# Side-chain swaps in a minibinder against an ABC transporter ATP-binding protein

The target is an ABC transporter ATP-binding protein from Bacillota.

Target sequence: MYSLKQITKNYVNGKQITEVLKGIDLDIAEGDFLAIMGSSGAGKTTLINILTMIEDYDEGEISFFAKSFRKYKDKERDQYRKKDISIIFQDYNLIQEMTVEENAYLGVLLAESNAKELSFEEVVQQLNIKTLLNKYPDELSGGERQRVAIARSILNNSKCIFADEPTGALNKKNADILLEIFRKLNTDLEKTIVMVTHDPYVASYSNKFVYLKDGRIEKQLIKNDSQKKYYKEIISCLEKYDG

Starting binder: QKFEEEKFEKFYERFSAKLERIRENFEDIINSGASKSEKRKLLFNIEELLAVFPDHPDYDKLKKLYEKLR

Here is the predicted structure of the unmutated complex.
Amino acid sequence: MYSLKQITKNYVNGKQITEVLKGIDLDIAEGDFLAIMGSSGAGKTTLINILTMIEDYDEGEISFFAKSFRKYKDKERDQYRKKDISIIFQDYNLIQEMTVEENAYLGVLLAESNAKELSFEEVVQQLNIKTLLNKYPDELSGGERQRVAIARSILNNSKCIFADEPTGALNKKNADILLEIFRKLNTDLEKTIVMVTHDPYVASYSNKFVYLKDGRIEKQLIKNDSQKKYYKEIISCLEKYDG
Amino acid sequence: QKFEEEKFEKFYERFSAKLERIRENFEDIINSGASKSEKRKLLFNIEELLAVFPDHPDYDKLKKLYEKLR
């Protein structure tokens, strides 16, 4: 699905140049559930912004299904963000003037009509938002808002779901519910998921793991056994590389 | 199928009626000094609305707002 070769990114902040990505090599296959971990400022959000075409990169090559990002014209970039990917933000990004039903249904309106895997009613039921449909986002808890954002993403029927700290504002109970939803999307619907997190427990729900430190990938893991064993491998990685 | 088509039309009409107000609110957020993170999230919302409402009278204004943020 994605191939990244020696990706760099610098930011110019007044007179200062900050090197955020210093040569990223990464492959993401269809059906991967990839967790990206790293310390604060390691480049996690920058990497997701580049992959979602929110930000440009400086050097290296990125391809999506063997098509170089540099060959995408503006209309093709718009199509990529509209149809090929969806993004789940930590702070939900719901349209405040729209109800829960309208925010979720925006996914249906964006999707190609013949490619839907789940109906609006099925998604609403699975995410337990049926009783919320007539409410506005400011009437919801953080967990409820995040479930509405996920509903919109699922109904878009995109090829890859990007999640930027998706449990960061949730308590453990709501975080566990969300993570099981992602697991089912990955295992049952073969969705490709790329999740940024700082939490090794959250990362343990993935099947592929990378640790990002100072703009470089320091470690990659593939889940080969139980989630508990995988969690221990992730913890061992943090002990070695996280300061 | 007929039920889904009727539901689609109802949602489209409701969104269309709100689009000018939504665009005005987005414009207010930008003019009040939106952060980089807020601008990123607005870009995605604006792109979605542009994709859904290509024939809406407010389309050109929304597109200009999008180009200002890029």

All structures and outcomes here are computed predictions, not measurements.

Trial 1. If the binder takes two swaps, isoleucine 22 to arginine and arginine 70 to lysine, it is predicted to bind less strongly than its parent, the starting design. On helix 1, Ile22 packs against target Ile95, Glu97 and Met98, whereas Arg22 keeps only Glu97, adding a salt bridge. Lys70 pairs with target Asp78. Lost hydrophobic contact may outweigh these new charge pairs, though neither swap is tested alone.

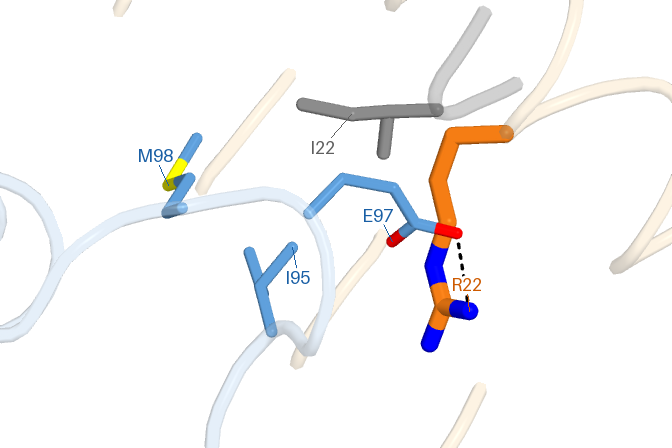
Isoleucine 22 to arginine beside target Ile95, Glu97 and Met98, with the old side chain gray, the new one orange and target residues blue. Here and below, any dashes link polar atoms that lie close in one sampled model; the text goes by what most predictions agree on, which may be fewer bonds.

Trial 2. For this binder, alanine 51 to glutamate is predicted to be binding-neutral. Ala51, on helix 2, already rests against target Lys82. Glutamate adds a salt bridge there and reaches target Leu110, but charges give up favorable contact with water to pair, which may cancel the gain. The parent stays.

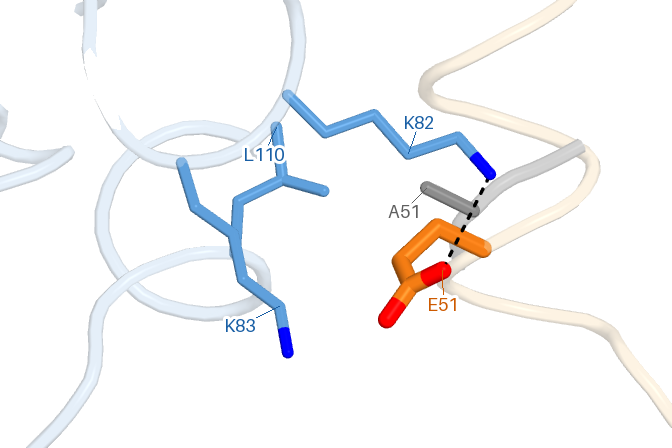
Alanine 51 to glutamate, with target Lys82, Lys83 and Leu110.

Trial 3. For glutamate 4 to lysine with lysine 41 to glutamine, predicted binding is steady. The first swap removes a like-charge approach to target Glu121. The second gives up a salt bridge to target Asp91 and contact with Asn93, keeping only Phe89. The effects may offset each other, or both may be small. Neither swap is kept.

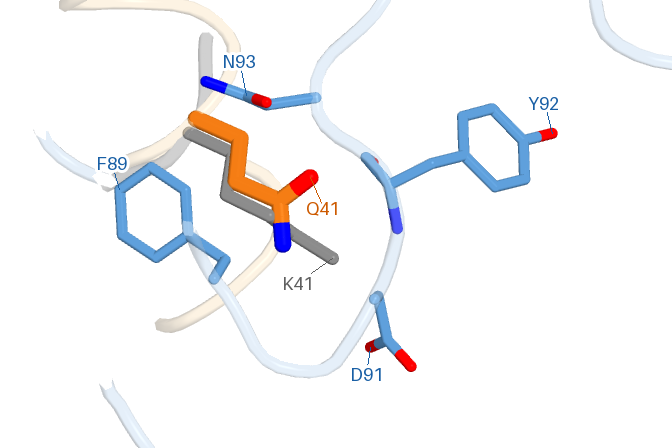
Lysine 41 to glutamine, with target Phe89, Asp91 and Asn93.

Trial 4. Computationally, the binder carrying arginine 40 to lysine binds comparably to the parent. The shorter side chain on helix 2 still hydrogen-bonds to target Asn49 and touches Ile54, but loses Phe89 and the salt bridge to Asp164. Those two contacts appear dispensable. Arg40 stays.

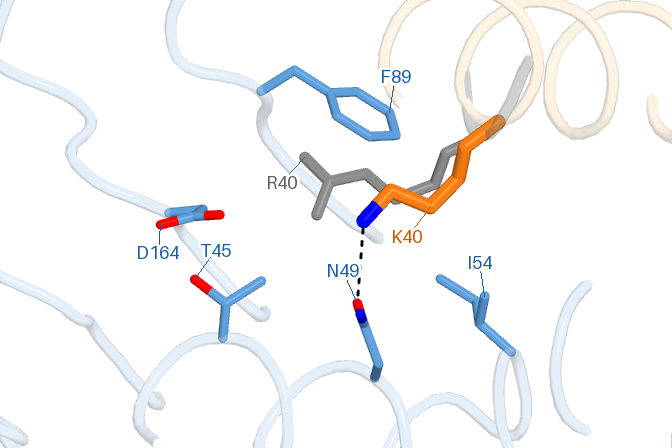
Arginine 40 to lysine, with target Asn49, Ile54, Phe89 and Asp164.

Trial 5. If phenylalanine 3 goes to tyrosine and glutamate 48 to glutamine, the binder is expected to bind just as strongly. Position 3 hardly reaches the target in either form. Neutral Gln48 keeps target Leu110 but loses Leu106 and the salt bridge to Arg152, suggesting that this charge pair adds little overall. The parent is unchanged.

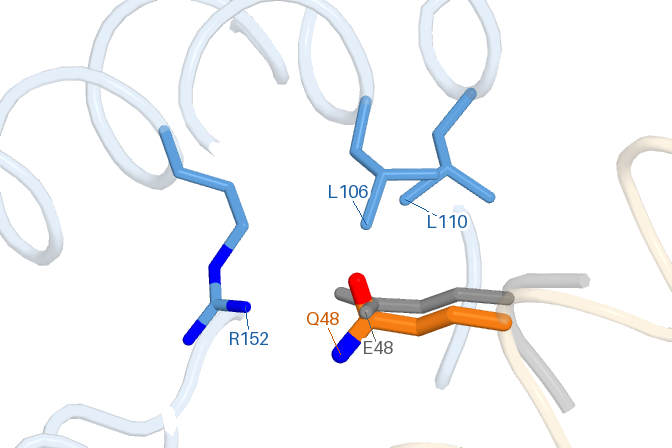
Glutamate 48 to glutamine, with target Leu106, Leu110 and Arg152.

Trial 6. For this binder, lysine 7 to arginine helps predicted binding. Lys7, on helix 1, lies against target Tyr105 and pairs with Glu121. Arginine keeps both, adds a salt bridge to Glu101 and touches Phe120. Its broad, flat guanidinium group probably suits a site where two carboxylates flank aromatic rings. This design becomes the parent.

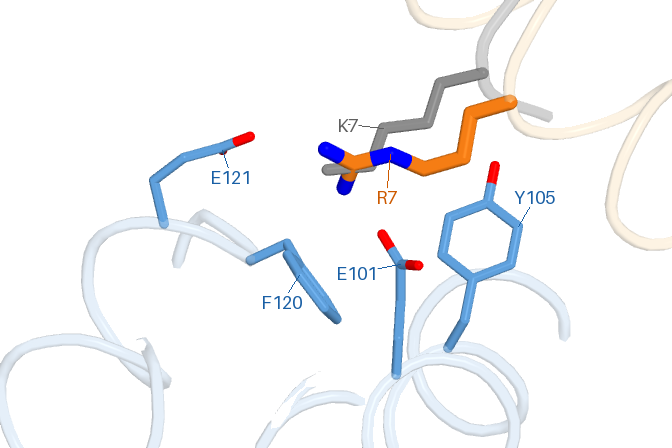
Lysine 7 to arginine, with target Glu101, Tyr105, Phe120 and Glu121.

Trial 7. For phenylalanine 26 to valine, predicted binding is lower. Phe26 only grazes target Ile95, and valine makes no lasting contact. Nearby, binder Ile22 loses target Met98 and binder Asn25 stops packing against Glu97. The large ring may support this end of helix 1, where small, β-branched valine is also a poorer helix former. Phe26 stays.

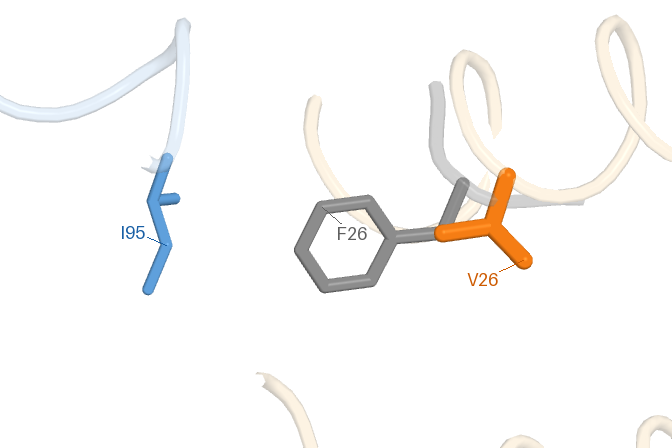
Phenylalanine 26 to valine, with target Ile95.

Trial 8. Computationally, the binder carrying phenylalanine 11 to methionine and glutamate 48 to glutamine binds about as well as the parent. Met11 keeps target Glu102 and Tyr105 and gains Glu101, but lets go of Met98, Leu106 and Leu109. Binder Phe15 picks up Met98 and Leu106, perhaps compensating. Gln48 again loses target Arg152. The pair is set aside.

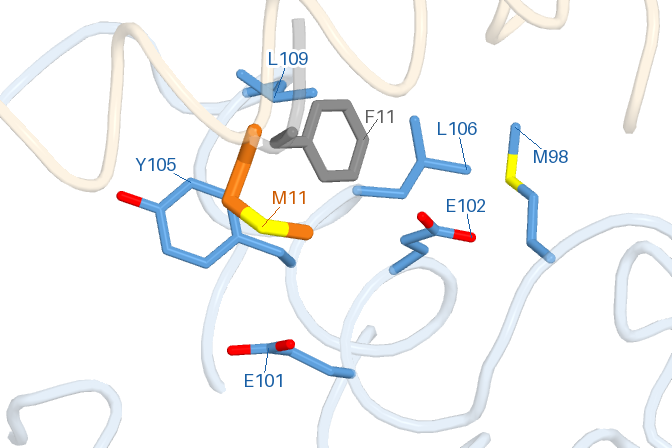
Phenylalanine 11 to methionine, with target Met98, Glu102, Tyr105, Leu106 and Leu109.

Trial 9. If arginine 21 goes to glutamine and arginine 70 to leucine, the binder is predicted to bind less strongly. Gln21 settles against target Glu97, which Arg21 only brushes. Leu70, at the binder's C-terminus, forfeits salt bridges to target Asp74 and Asp78. Removing two positive charges near acidic residues may hurt, but the cost cannot be assigned to either swap. The parent stands.

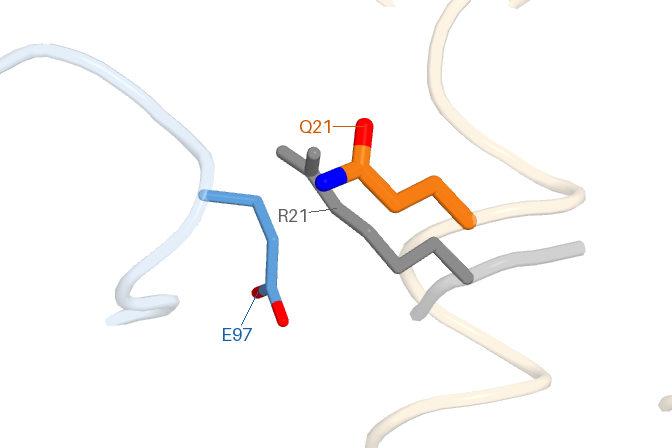
Arginine 21 to glutamine, with target Glu97.

Trial 10. For this binder, phenylalanine 15 to isoleucine with phenylalanine 44 to tyrosine is predicted to help binding. Phe15 has no stable target contact in the parent, whereas Ile15 packs against Met98 and Glu102. On helix 2, Tyr44 keeps the ring contacts with target Ile87 and Phe89 and adds a hydrogen bond to the Ile87 backbone. Better fit, the new polar anchor or both could be responsible. Both swaps enter the parent.

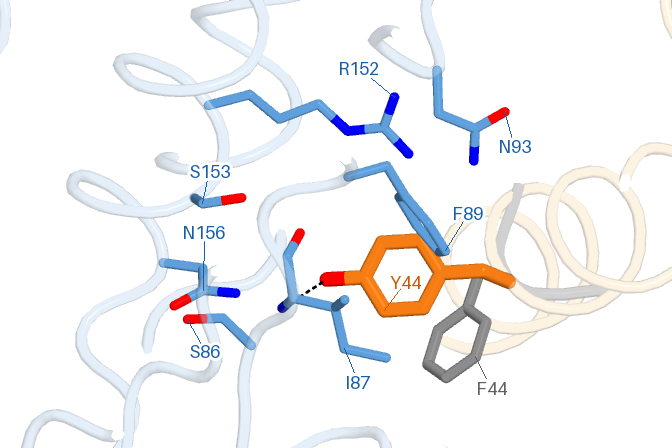
Phenylalanine 44 to tyrosine, with target Ile87, Phe89 and their neighbors.

Trial 11. For phenylalanine 8 to methionine, computed binding holds steady. Like the ring it replaces on helix 1, methionine covers target Leu109. It also packs against Tyr105, although the backbone hydrogen bond to that residue disappears. A flexible hydrophobic chain seems to serve as well as an aromatic one. Phe8 stays.

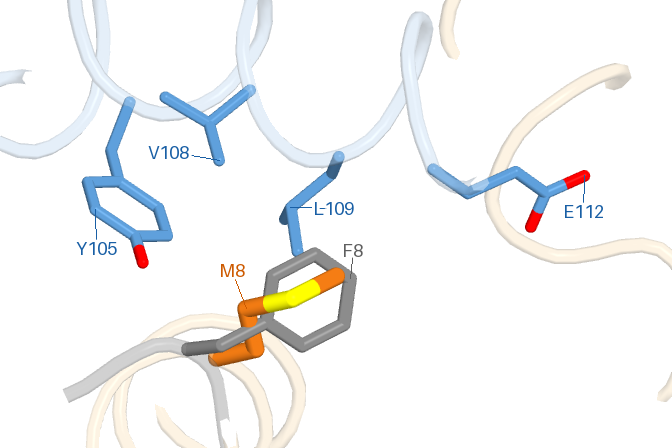
Phenylalanine 8 to methionine, with target Tyr105, Val108 and Leu109.

Trial 12. Computationally, the binder carrying arginine 21 to leucine and asparagine 45 to tryptophan binds on a par with the parent. Leu21 touches target Glu97 as arginine does, so a charge there looks optional. Trp45 trades hydrogen bonds to target Asn93 and Arg152 for packing along Asn93, Leu94 and Ile95, apparently an even exchange. Neither is kept.

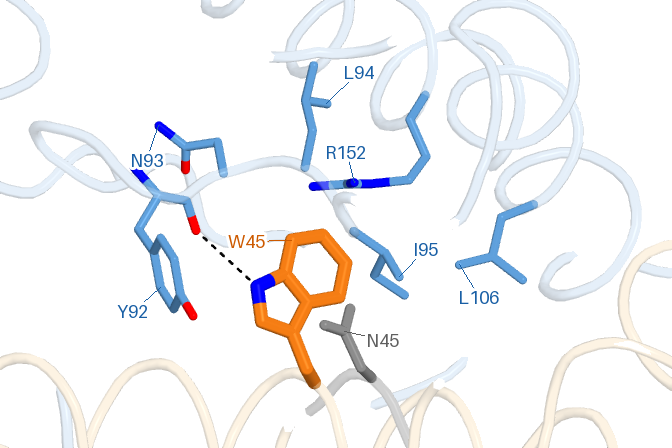
Asparagine 45 to tryptophan, with target Asn93, Leu94, Ile95 and Arg152.

Trial 13. If the swap is arginine 70 to tyrosine, the binder is expected to bind just as strongly. In this parent, Arg70 pairs with target Asp74 but also sits near the like-charged Arg81. Tyrosine loses attraction and repulsion alike. This cautions against blaming trial 9 on the terminal charge alone. Arg70 stays.

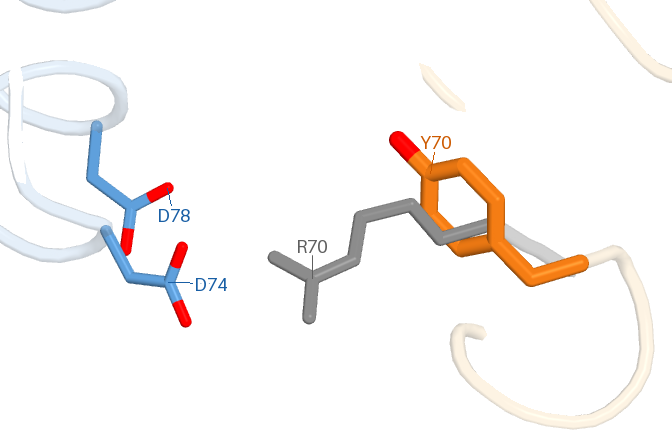
Arginine 70 to tyrosine, with target Asp74 and Asp78.

Trial 14. For this binder, phenylalanine 8 to tryptophan with lysine 36 to glutamate is binding-neutral in the prediction. Trp8 reproduces the packing on target Leu109 and the backbone hydrogen bond to Tyr105, so its extra bulk finds no new partner. Lys36, on helix 2, scarcely reaches target Glu55, and Glu36 makes no lasting contact. The parent is retained.

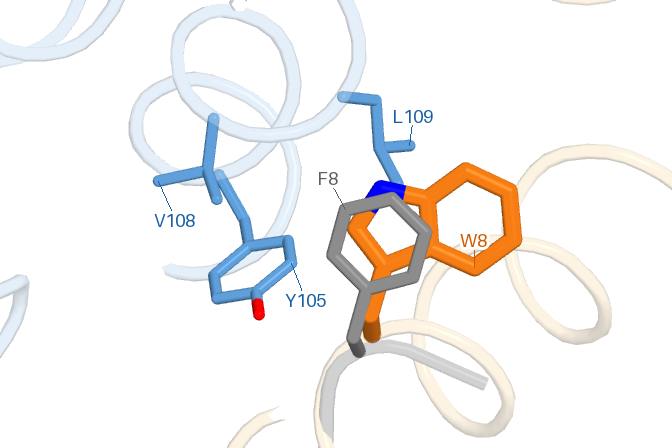
Phenylalanine 8 to tryptophan, with target Tyr105, Val108 and Leu109.

Trial 15. For phenylalanine 11 to methionine with glutamate 47 to aspartate, predicted binding is higher. Met11 touches the same target residues as Phe11: Glu101, Glu102 and Tyr105. Asp47, on helix 2, likewise keeps the salt bridge to target Arg81 and remains near Asp78. These unchanged contacts do not explain the gain. Binder Arg7 does regain target Glu101 and Phe120, and binder Phe8 packs against Tyr105, hinting that helix 1 seats better. Met11 brought no gain in trial 8, with another partner and parent, so the credit stays with the pair. Both swaps are carried forward.

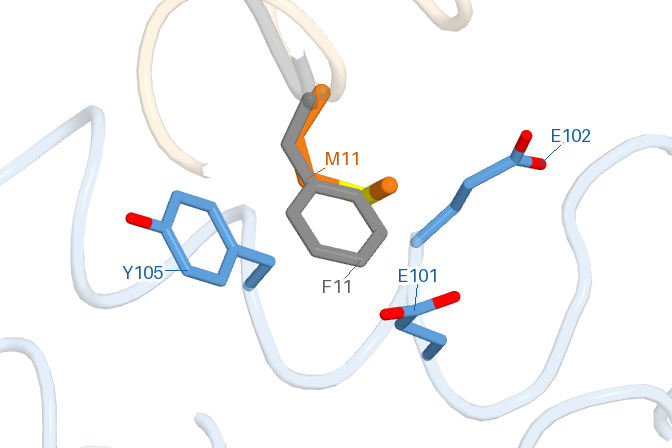
Phenylalanine 11 to methionine, with target Glu101, Glu102 and Tyr105.

Trial 16. Computationally, the binder carrying lysine 41 to isoleucine binds comparably to the parent. Isoleucine still packs against target Phe89, Asp91 and Asn93, without the Asp91 salt bridge or the backbone hydrogen bond to Asn93. Together with trial 3, this suggests that the charge is not essential. Lys41 stays.

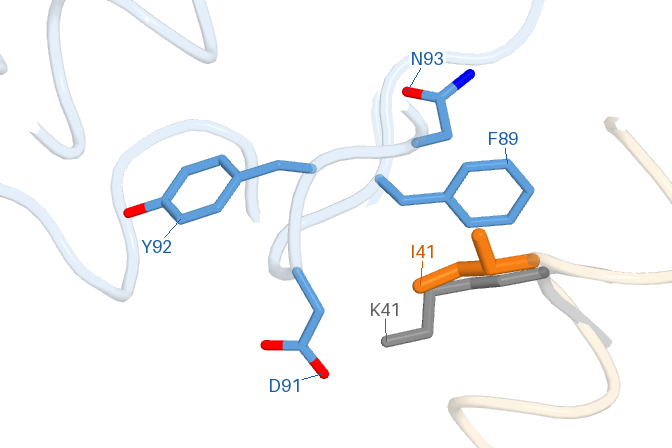
Lysine 41 to isoleucine, with target Phe89, Asp91 and Asn93.

The best design comes from trial 15 and carries Arg7, Met11, Ile15, Tyr44 and Asp47. It is predicted to bind far better than the starting design, with a confidently modelled interface.

Final binder: QKFEEERFEKMYERISAKLERIRENFEDIINSGASKSEKRKLLYNIDELLAVFPDHPDYDKLKKLYEKLR

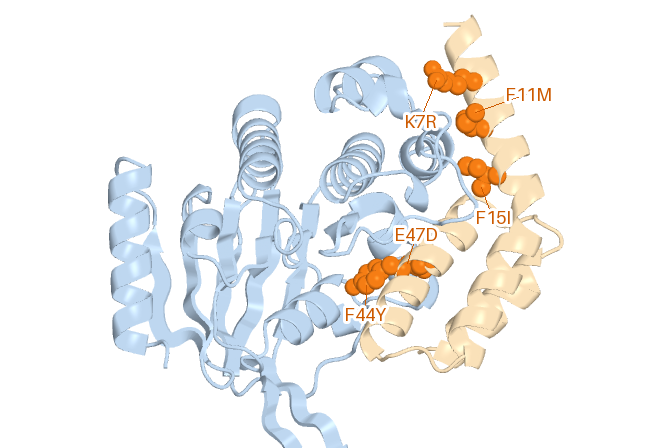
The final complex, with the target pale blue, the binder pale orange and side chains that differ from the start as orange spheres.

Against this target, the predictions favor hydrophobic packing bordered by well-placed polar groups. On binder helix 1, they favor arginine at 7, spanning target Glu101 and Glu121, and a sizable hydrophobic residue at 8, over Leu109. Methionine at 11 and isoleucine at 15 suit the surface around target Met98, Glu102 and Tyr105, though each gained only alongside another swap. Binder Arg14 and Lys18 pair with target Glu102 throughout the best design's acidic patch, but are untested.

On helix 2, the predictions favor tyrosine at 44, whose ring packs against target Ile87 and Phe89 while its hydroxyl can reach the Ile87 backbone or Thr52, and aspartate at 47, facing Arg81. These too were gains in pairs. Binder positions 40, 41, 45 and 48 contact the target but tolerate the alternatives tried.

The predictions argue against shrinking binder Phe26 and, less certainly, against replacing Ile22 with a charged residue or removing Arg21 and Arg70 together. They also give little reason to add salt bridges for their own sake: the clearest predicted gain from one comes where the side chain also packs more fully against the target.